# Shaping a minibinder for ribosome-binding factor A

The starting design is a 71-residue helical minibinder aimed at ribosome-binding factor A from Legionellales. All structures and effects on binding here are computational judgments from a model of the interface, not measurements.

Target sequence: MSSSSKRVRRMADLIQREVSLILRQHVVDPRLQQLVITLVEMSPDLKSARILFTVPDAEMVDDVMQALTKASGFMRSQMAKTAELRYVPKLFFQYDAQLLQAERLSNLIDQVAPSAEQ

Starting binder: QEWSSYSEEARRQYLEGLAGLERVLERPDSSDVFPLLDGLIEFARTNGGRMGPYYAAQLERLAEAARARLQ

Folding the sequences together gives this model.
């Protein structure tokens, strides 16, 4: 059980690194230049990857999803060239809405500034 | 469809950390503010394997920003 979970986790970490690298070095679509991958989950058989991501503005999400769909085949083709992957999982992209709370807290931190007391 | 439980655990850890930070920010002049923020920074650093590198970095950054702001 734990060795199987460790293998799945190591693969998820690898996929996160590989997809991030490909998006930065090989994809020129401007809609994908501000995308950040927040989490990767693998299916237990390692044949599918759910890739959670964020962007600076929620209004970008639909355009980013369209761009990711268009780029998915190219990204998988690039992943196939690495010796670290024997086979390339299907990529399922999903917007990570949980980061809205972090944005709210960042704003709260700015508002508690003691310098406002001067 | 059958994903590992990693995502649920990572998000639970992250949300717990954010809730802790929010509670600190509700009482920024409390005498235990800096020990609590130091604890959140430590939590992010020791739980990076469960929380995932992005979430852990975000929580640590926020807790450090709060600490710097309130010093």
């Amino acid at each position: 059980m734990s060795s199987s979970s460790k293998r799945v986790r190591r693969m998820a970490d690898l996929i996160q690194r590989e997809v991030s690298l490909i998006l930065r070095q090989h994809v020129v679509d401007p809609r994908l230049q501000q995308l950040v991958i927040t989490l990767v989950e693998m299916s237990p058989d390692l044949k599918s990857a759910r890739i959670l991501f964020t962007v600076p503005d929620a209004e970008m999400v639909d355009d980013v999803m369209q761009a990711l769909t268009k780029a998915s085949g190219f990204m998988r083709s690039q992943m196939a060239k690495t010796a670290e992957l024997r086979y390339v999982p299907k990529l399922f992209f999903q917007y990570d809405a949980q980061l809205l709370q972090a944005e709210r807290l960042s704003n709260l931190i700015d508002q508690v500034a003691p310098s406002a007391e001067q | 469809q059958e994903w590992s439980s990693y995502s649920e655990e990572a998000r639970r850890q992250y949300l717990e950390g954010l809730a802790g930070l929010e509670r600190v920010l509700e009482r920024p002049d409390s005498s235990d503010v800096f020990p609590l923020l130091d604890g959140l920074i430590e939590f992010a650093r020791t739980n990076g394997g469960r929380m995932g590198p992005y979430y852990a970095a975000q929580l640590e950054r926020l807790a450090e920003a709060a600490r710097a702001r309130l010093q």

The binder's W3 nestles against the target's strands, while its S4 forms a backbone hydrogen bond with target M42. Binder helices 1 and 3 lie along the target helix spanning Q98 to V112, and binder Y54 and Y55 reach back to the strands.

Each mutant is built on, and compared with, the working design, meaning the best so far. Mutations always name binder residues.

## Helix 3 and its neighbors

Problem: After P53→I, is the binder predicted to attach better?

Solution: No, far less well, and the model cannot place it reliably. P53 has no lasting target contact, so proline's rigidity may matter for shaping helix 3.

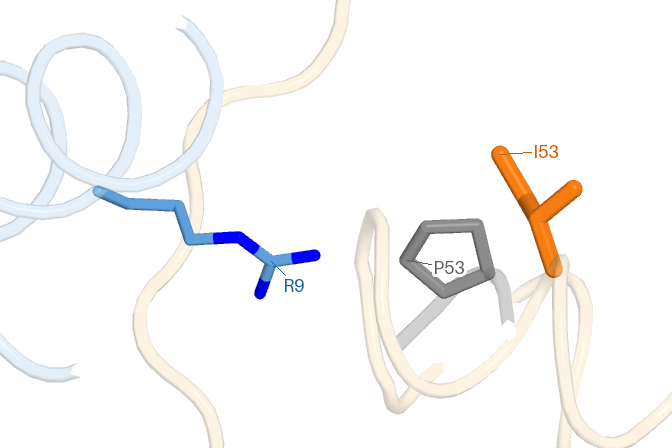
P53→I near target R9, with the old side chain gray, the new one orange and target residues blue. These views use one predicted model apiece and draw its polar contacts as dashes; the discussion ignores those that don't recur across predictions.

Problem: True or false: Q58→V boosts predicted affinity.

Solution: True. Glutamine makes no consistent contact, whereas valine meets target L99, plausibly adding hydrophobic burial. V58 enters the working design.

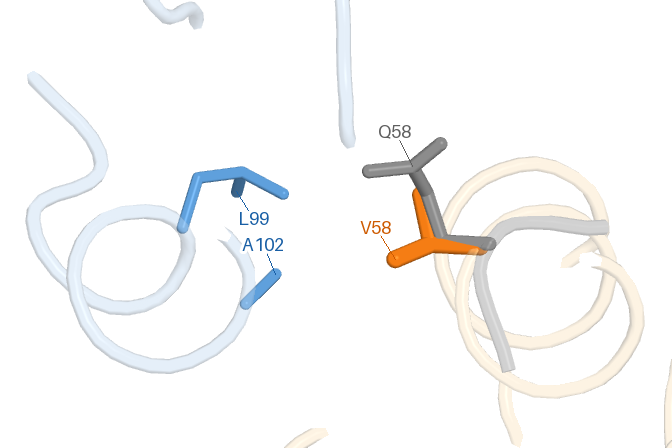
Q58→V with target L99 and A102.

Problem: Does the Y55→R mutant lose predicted affinity?

Solution: Yes, so it is set aside. Tyrosine hydrogen-bonds to target D96 and leans on L99. Arginine forms a salt bridge with D96 and a hydrogen bond with Q98, but both it and binder V58 lose touch with L99. The polar gains may not repay that loss.

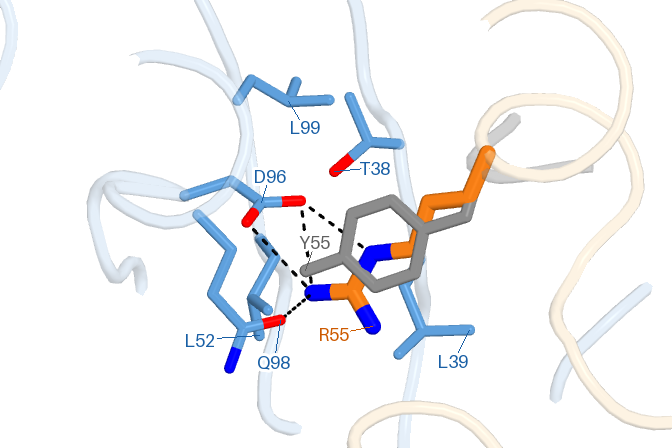
Y55→R with target D96, Q98 and L99.

Problem: With Y14→F, Y55→R and A65→E together, does computed affinity rise or fall?

Solution: It rises, and all three carry forward. F14 keeps tyrosine's contact with target Q98 and adds L99. R55 again engages target D96 and Q98, and now L39. E65 replaces a glancing touch on target I109 with a seemingly unhelpful negative charge near D110. Since R55 alone scores worse, F14 may be compensating at L99, but its effect cannot be separated from E65's.

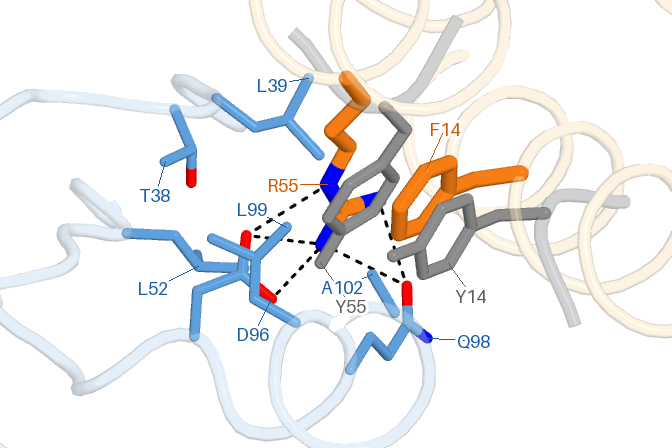
Y55→R and Y14→F with target L39, D96, Q98 and L99.

Problem: Does G52→M improve modelled attachment?

Solution: No, it weakens it. Methionine rests on target L39, which this loop glycine only grazes, but binder A10 and R55 lose their own L39 contacts. The larger side chain may crowd them out. G52 stays.

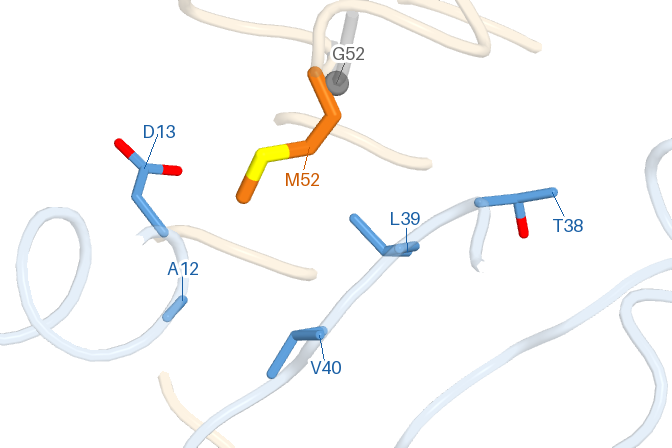
G52→M with target T38, L39 and V40.

## Helix 1 and the N-terminus

Problem: True or false: L15→A raises computed affinity.

Solution: True, and A15 joins the working design. Leucine presses against target Q98, while alanine just brushes it. Backbone hydrogen bonds appear between binder R11 and target Q98, and binder G49 and target R9, suggesting that less bulk lets the binder settle closer.

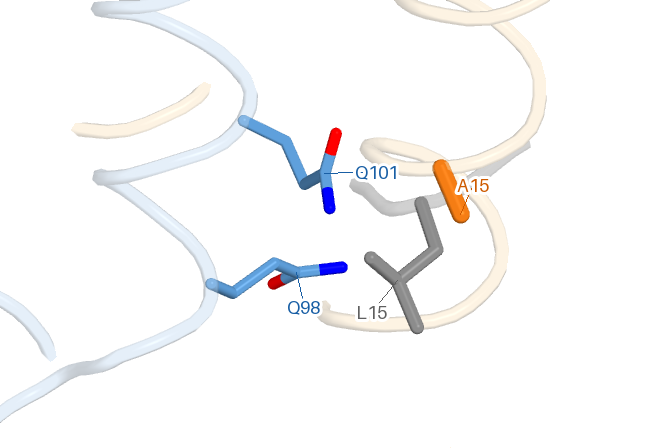
L15→A with target Q98 and Q101.

Problem: Do Y6→D, E22→D and R55→Y together cost predicted affinity?

Solution: Yes, heavily, leaving no trustworthy binding pose. The original side chains touch target R9 (from Y6), R104 and L105 (from E22), and L39, D96 and Q98 (from R55). Aspartate may be too short at 22, but blame cannot be apportioned. None is kept.

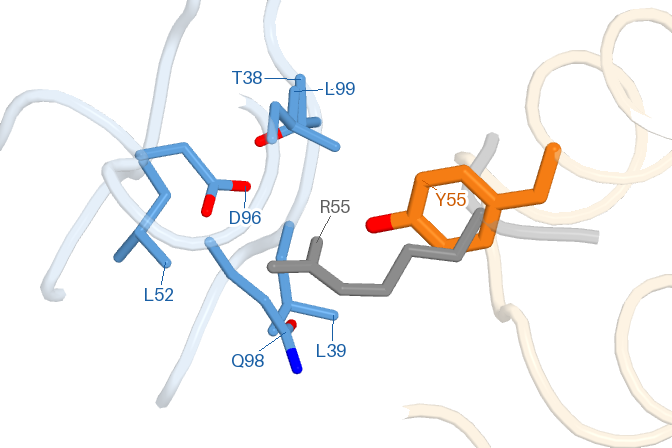
R55→Y with target L39, D96 and Q98.

Problem: Does E8→R gain or lose modelled affinity?

Solution: It loses a great deal, and no convincing complex emerges. E8 has no stable target partner, so contacts do not explain this, though a positive charge might be unwelcome near the target's arginines. E8 remains.

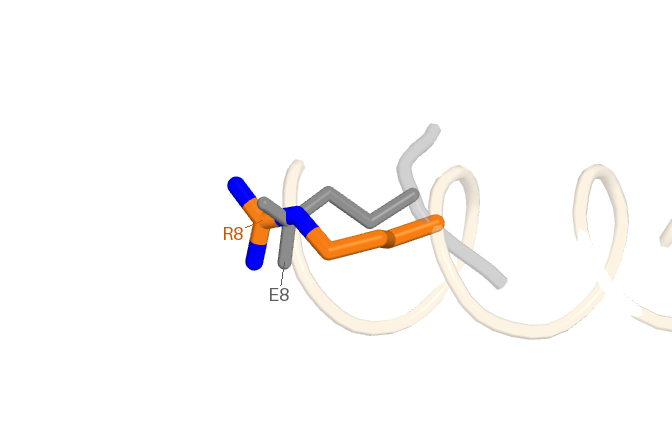
E8→R, with no target residue close enough to draw.

Problem: After S7→A, is attachment expected to improve?

Solution: No, it stays about level, and S7 is retained. Alanine gives up the hydrogen bond to target E41 but still touches that residue and adds L39. The hydroxyl appears dispensable.

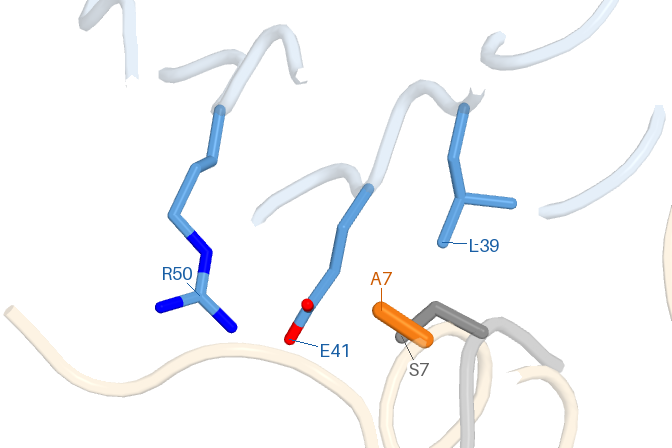
S7→A with target L39, E41 and R50.

Problem: True or false: Q1→M increases predicted affinity.

Solution: False; it goes down, and Q1 stays. Methionine finds target S48 and F92, where glutamine holds nothing consistently. At the far end, however, binder R69 loses its salt bridge to target D110 and switches backbone partners, perhaps offsetting the gain.

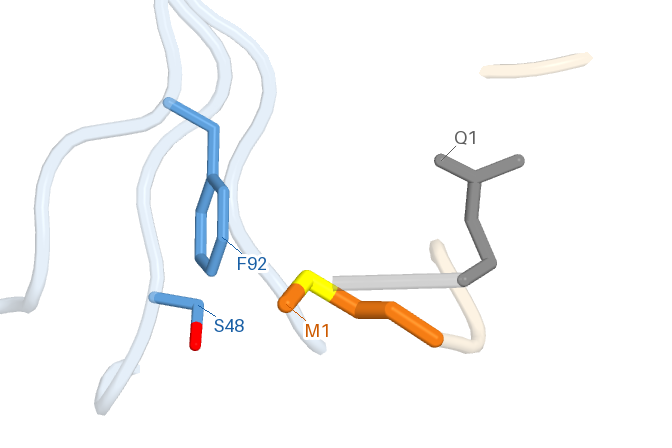
Q1→M with target S48 and F92.

## Around the strands and loops

Problem: Now that A15 is present, does G52→M lose computed affinity?

Solution: Yes, again, and it is dropped. Methionine reaches target L39, where glycine has no regular contact, and this time no neighbor loses a partner. Both results would fit a loop that needs glycine's backbone freedom.

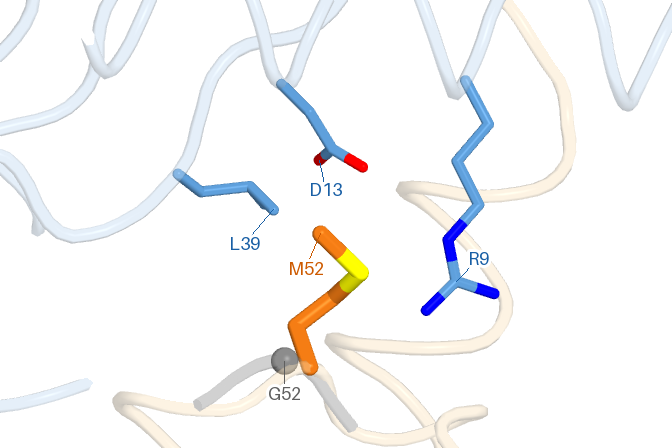
G52→M with target R9, D13 and L39.

Problem: Do L21→M, P28→H and R55→N together raise or lower predicted affinity?

Solution: They lower it sharply and are discarded. M21 still meets target L105, but H28 loosens proline's contact with V112. N55 trades the salt bridge to target D96 for a hydrogen bond, and L39 for T38 and L99. New salt bridges form elsewhere, yet the backbone bond from binder S4 to target M42 disappears. No single mutation can be blamed.

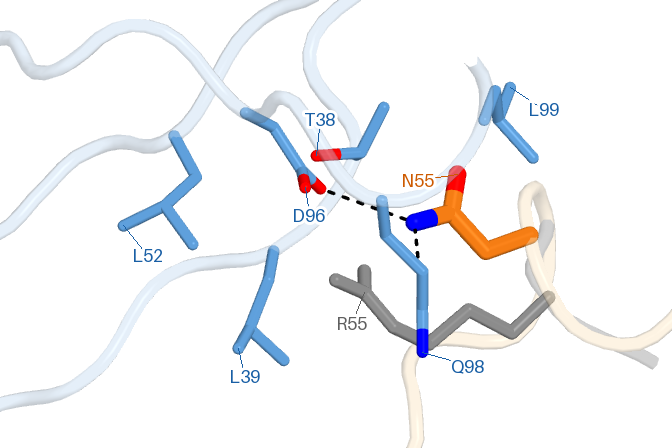
R55→N with target T38, D96, Q98 and L99.

Problem: Does S5→R make the modelled binder attach better?

Solution: No, less well, so serine stays. Neither side chain holds the target. Distant binder residues R69 and L70 slip off target A113, but the contacts offer no direct cause.

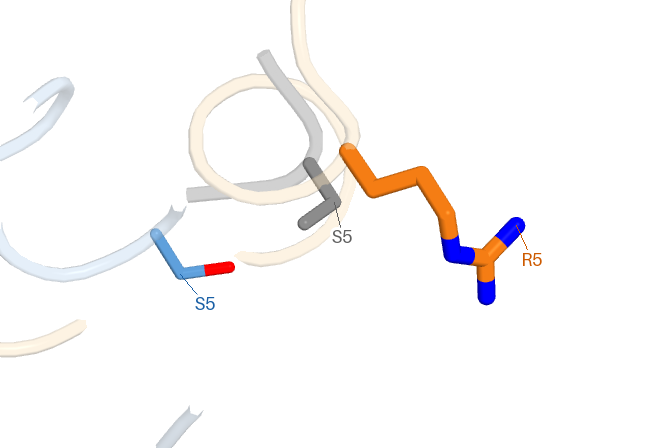
Binder mutation S5→R with the target's own S5.

Problem: True or false: combining W3→F, F14→Y and G49→K boosts computed affinity.

Solution: False; it falls steeply, and none is adopted. F3 keeps most of tryptophan's partners but misses target F92. Y14 still touches target Q98 and L99, while K49 lies against R9 without glycine's backbone hydrogen bond. The smaller ring and the like charges are both suspects.

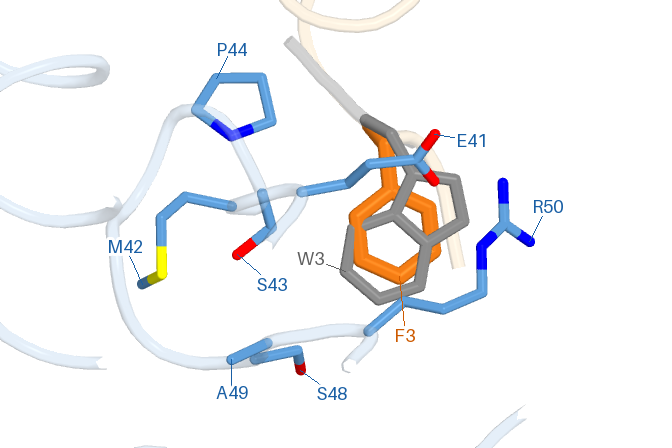
W3→F with target E41, M42, S48 and R50.

## The target helix and its flanks

Problem: Does the L18→Q mutant lose predicted affinity?

Solution: Yes, and L18 stays. Leucine covers target Q101, A102 and L105. Glutamine adds a hydrogen bond to Q101 but gives up A102, suggesting that this spot prefers a nonpolar side chain.

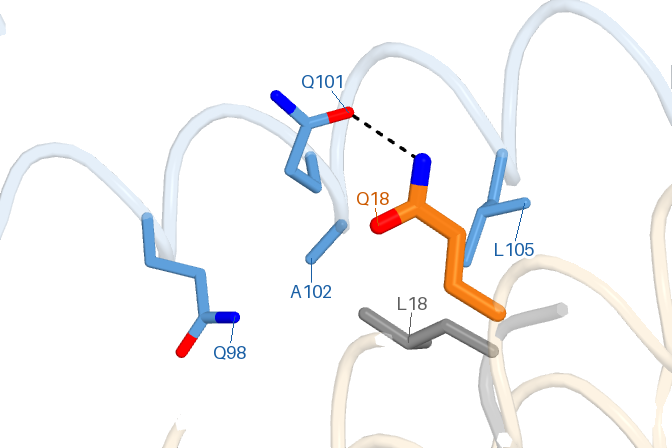
L18→Q with target Q101, A102 and L105.

Problem: With L18→A, E22→R and L70→Y, does modelled affinity rise or fall?

Solution: It falls a long way, and the binder adopts a different pose. A18 leaves leucine's patch and only skims target I109. R22 pairs with target D110, whereas glutamate pairs with R104, and Y70 loses leucine's contact with A113. The charge reversal may encourage the shift, but it is not tested alone. All three are dropped.

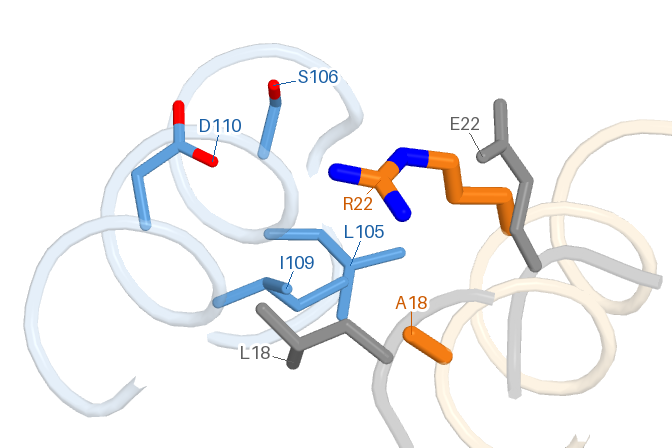
E22→R and L18→A with target L105, I109 and D110.

Problem: After P28→R, is the binder expected to attach better?

Solution: No, far less well, so P28 remains. Both residues touch target V112, and binder R69 loses its hydrogen bond to the target's A113 backbone. That seems too little to explain the drop; proline may also brace the loop.

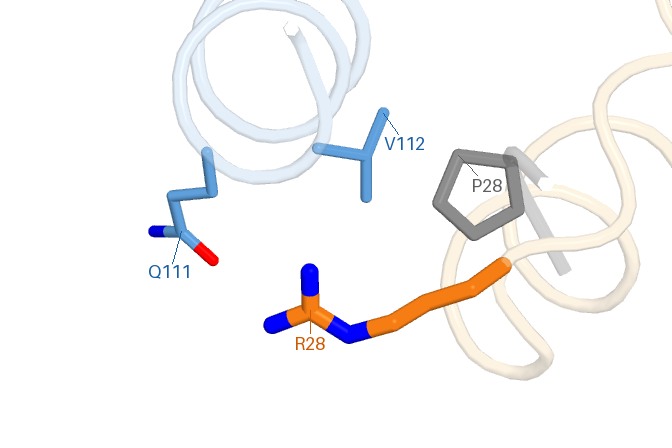
P28→R with target Q111 and V112.

Problem: True or false: E2→P, F14→I and E22→I together raise predicted affinity.

Solution: False; it plunges, with no dependable pose, and none is kept. E2 only skirts target S43 and P44, but F14 covers Q98 and L99, and E22 forms a salt bridge with R104 that isoleucine cannot make. Their separate effects are unknown.

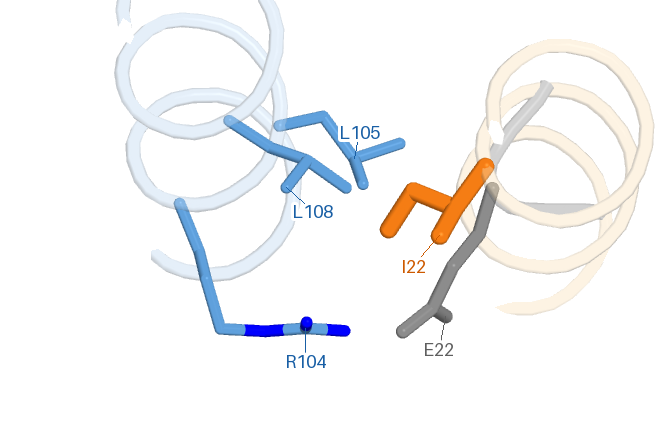
E22→I with target R104, L105 and L108.

Problem: Does the Y54→E mutant lose computed affinity?

Solution: Yes, severely, and the model finds no credible placement. Tyrosine spans target V36, T38 and L99, a largely nonpolar surface that probably suits a charged carboxylate poorly. Y54 stays.

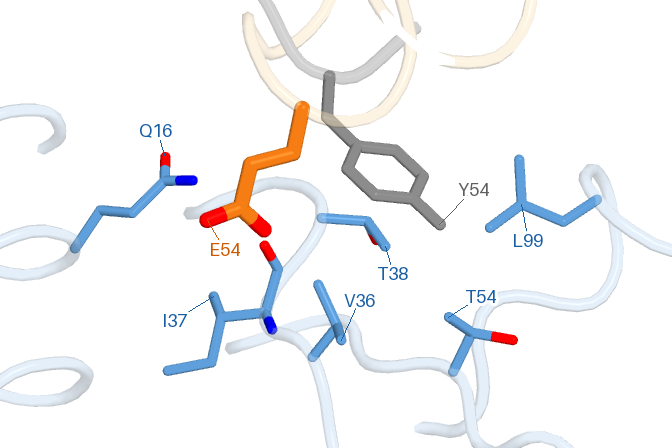
Y54→E with target V36, T38 and L99.

## The resulting interface

The best design is the one reached with L15→A, and it also carries Y14→F, Y55→R, Q58→V and A65→E. Its interface is confidently modelled, and its predicted binding is far better than the starting design's.

Final binder: QEWSSYSEEARRQFAEGLAGLERVLERPDSSDVFPLLDGLIEFARTNGGRMGPYRAAVLERLAEEARARLQ

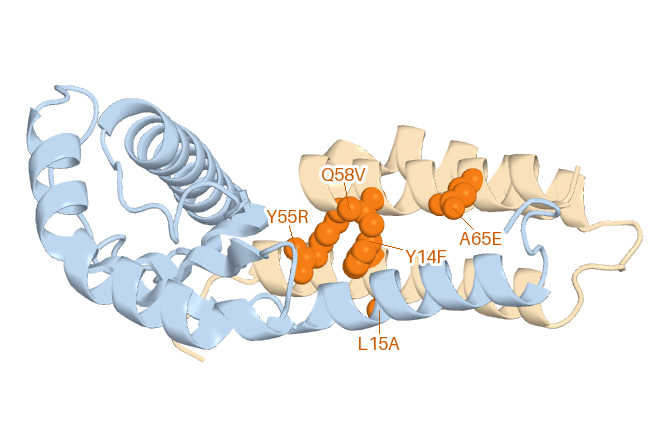
The final complex, with the target pale blue, the binder pale orange and side chains that differ from the start as orange spheres.

On the target's strands, the predictions favor large aromatics: binder W3 across target E41, M42, R50 and F92, and binder Y54 over V36 and T38. Binder S4 supplies a backbone bond to target M42.

Along the target helix, they favor nonpolar contact from binder F14, L18, L21, L25 and L62, with a small residue at 15. Valine beats glutamine at 58, although its contact with target L99 does not persist. Charges pair binder E22 with target R104, binder R69 with target D110, and binder R55 with target D96, though R55 features in an improvement only alongside F14 and E65.

The predictions argue against a polar residue at binder position 18, an acid at 54, arginine at 5 or 8, and methionine at 1 or 52. They also favor leaving binder P28 and P53 in place, likely because a residue can shape the interface while touching little of it.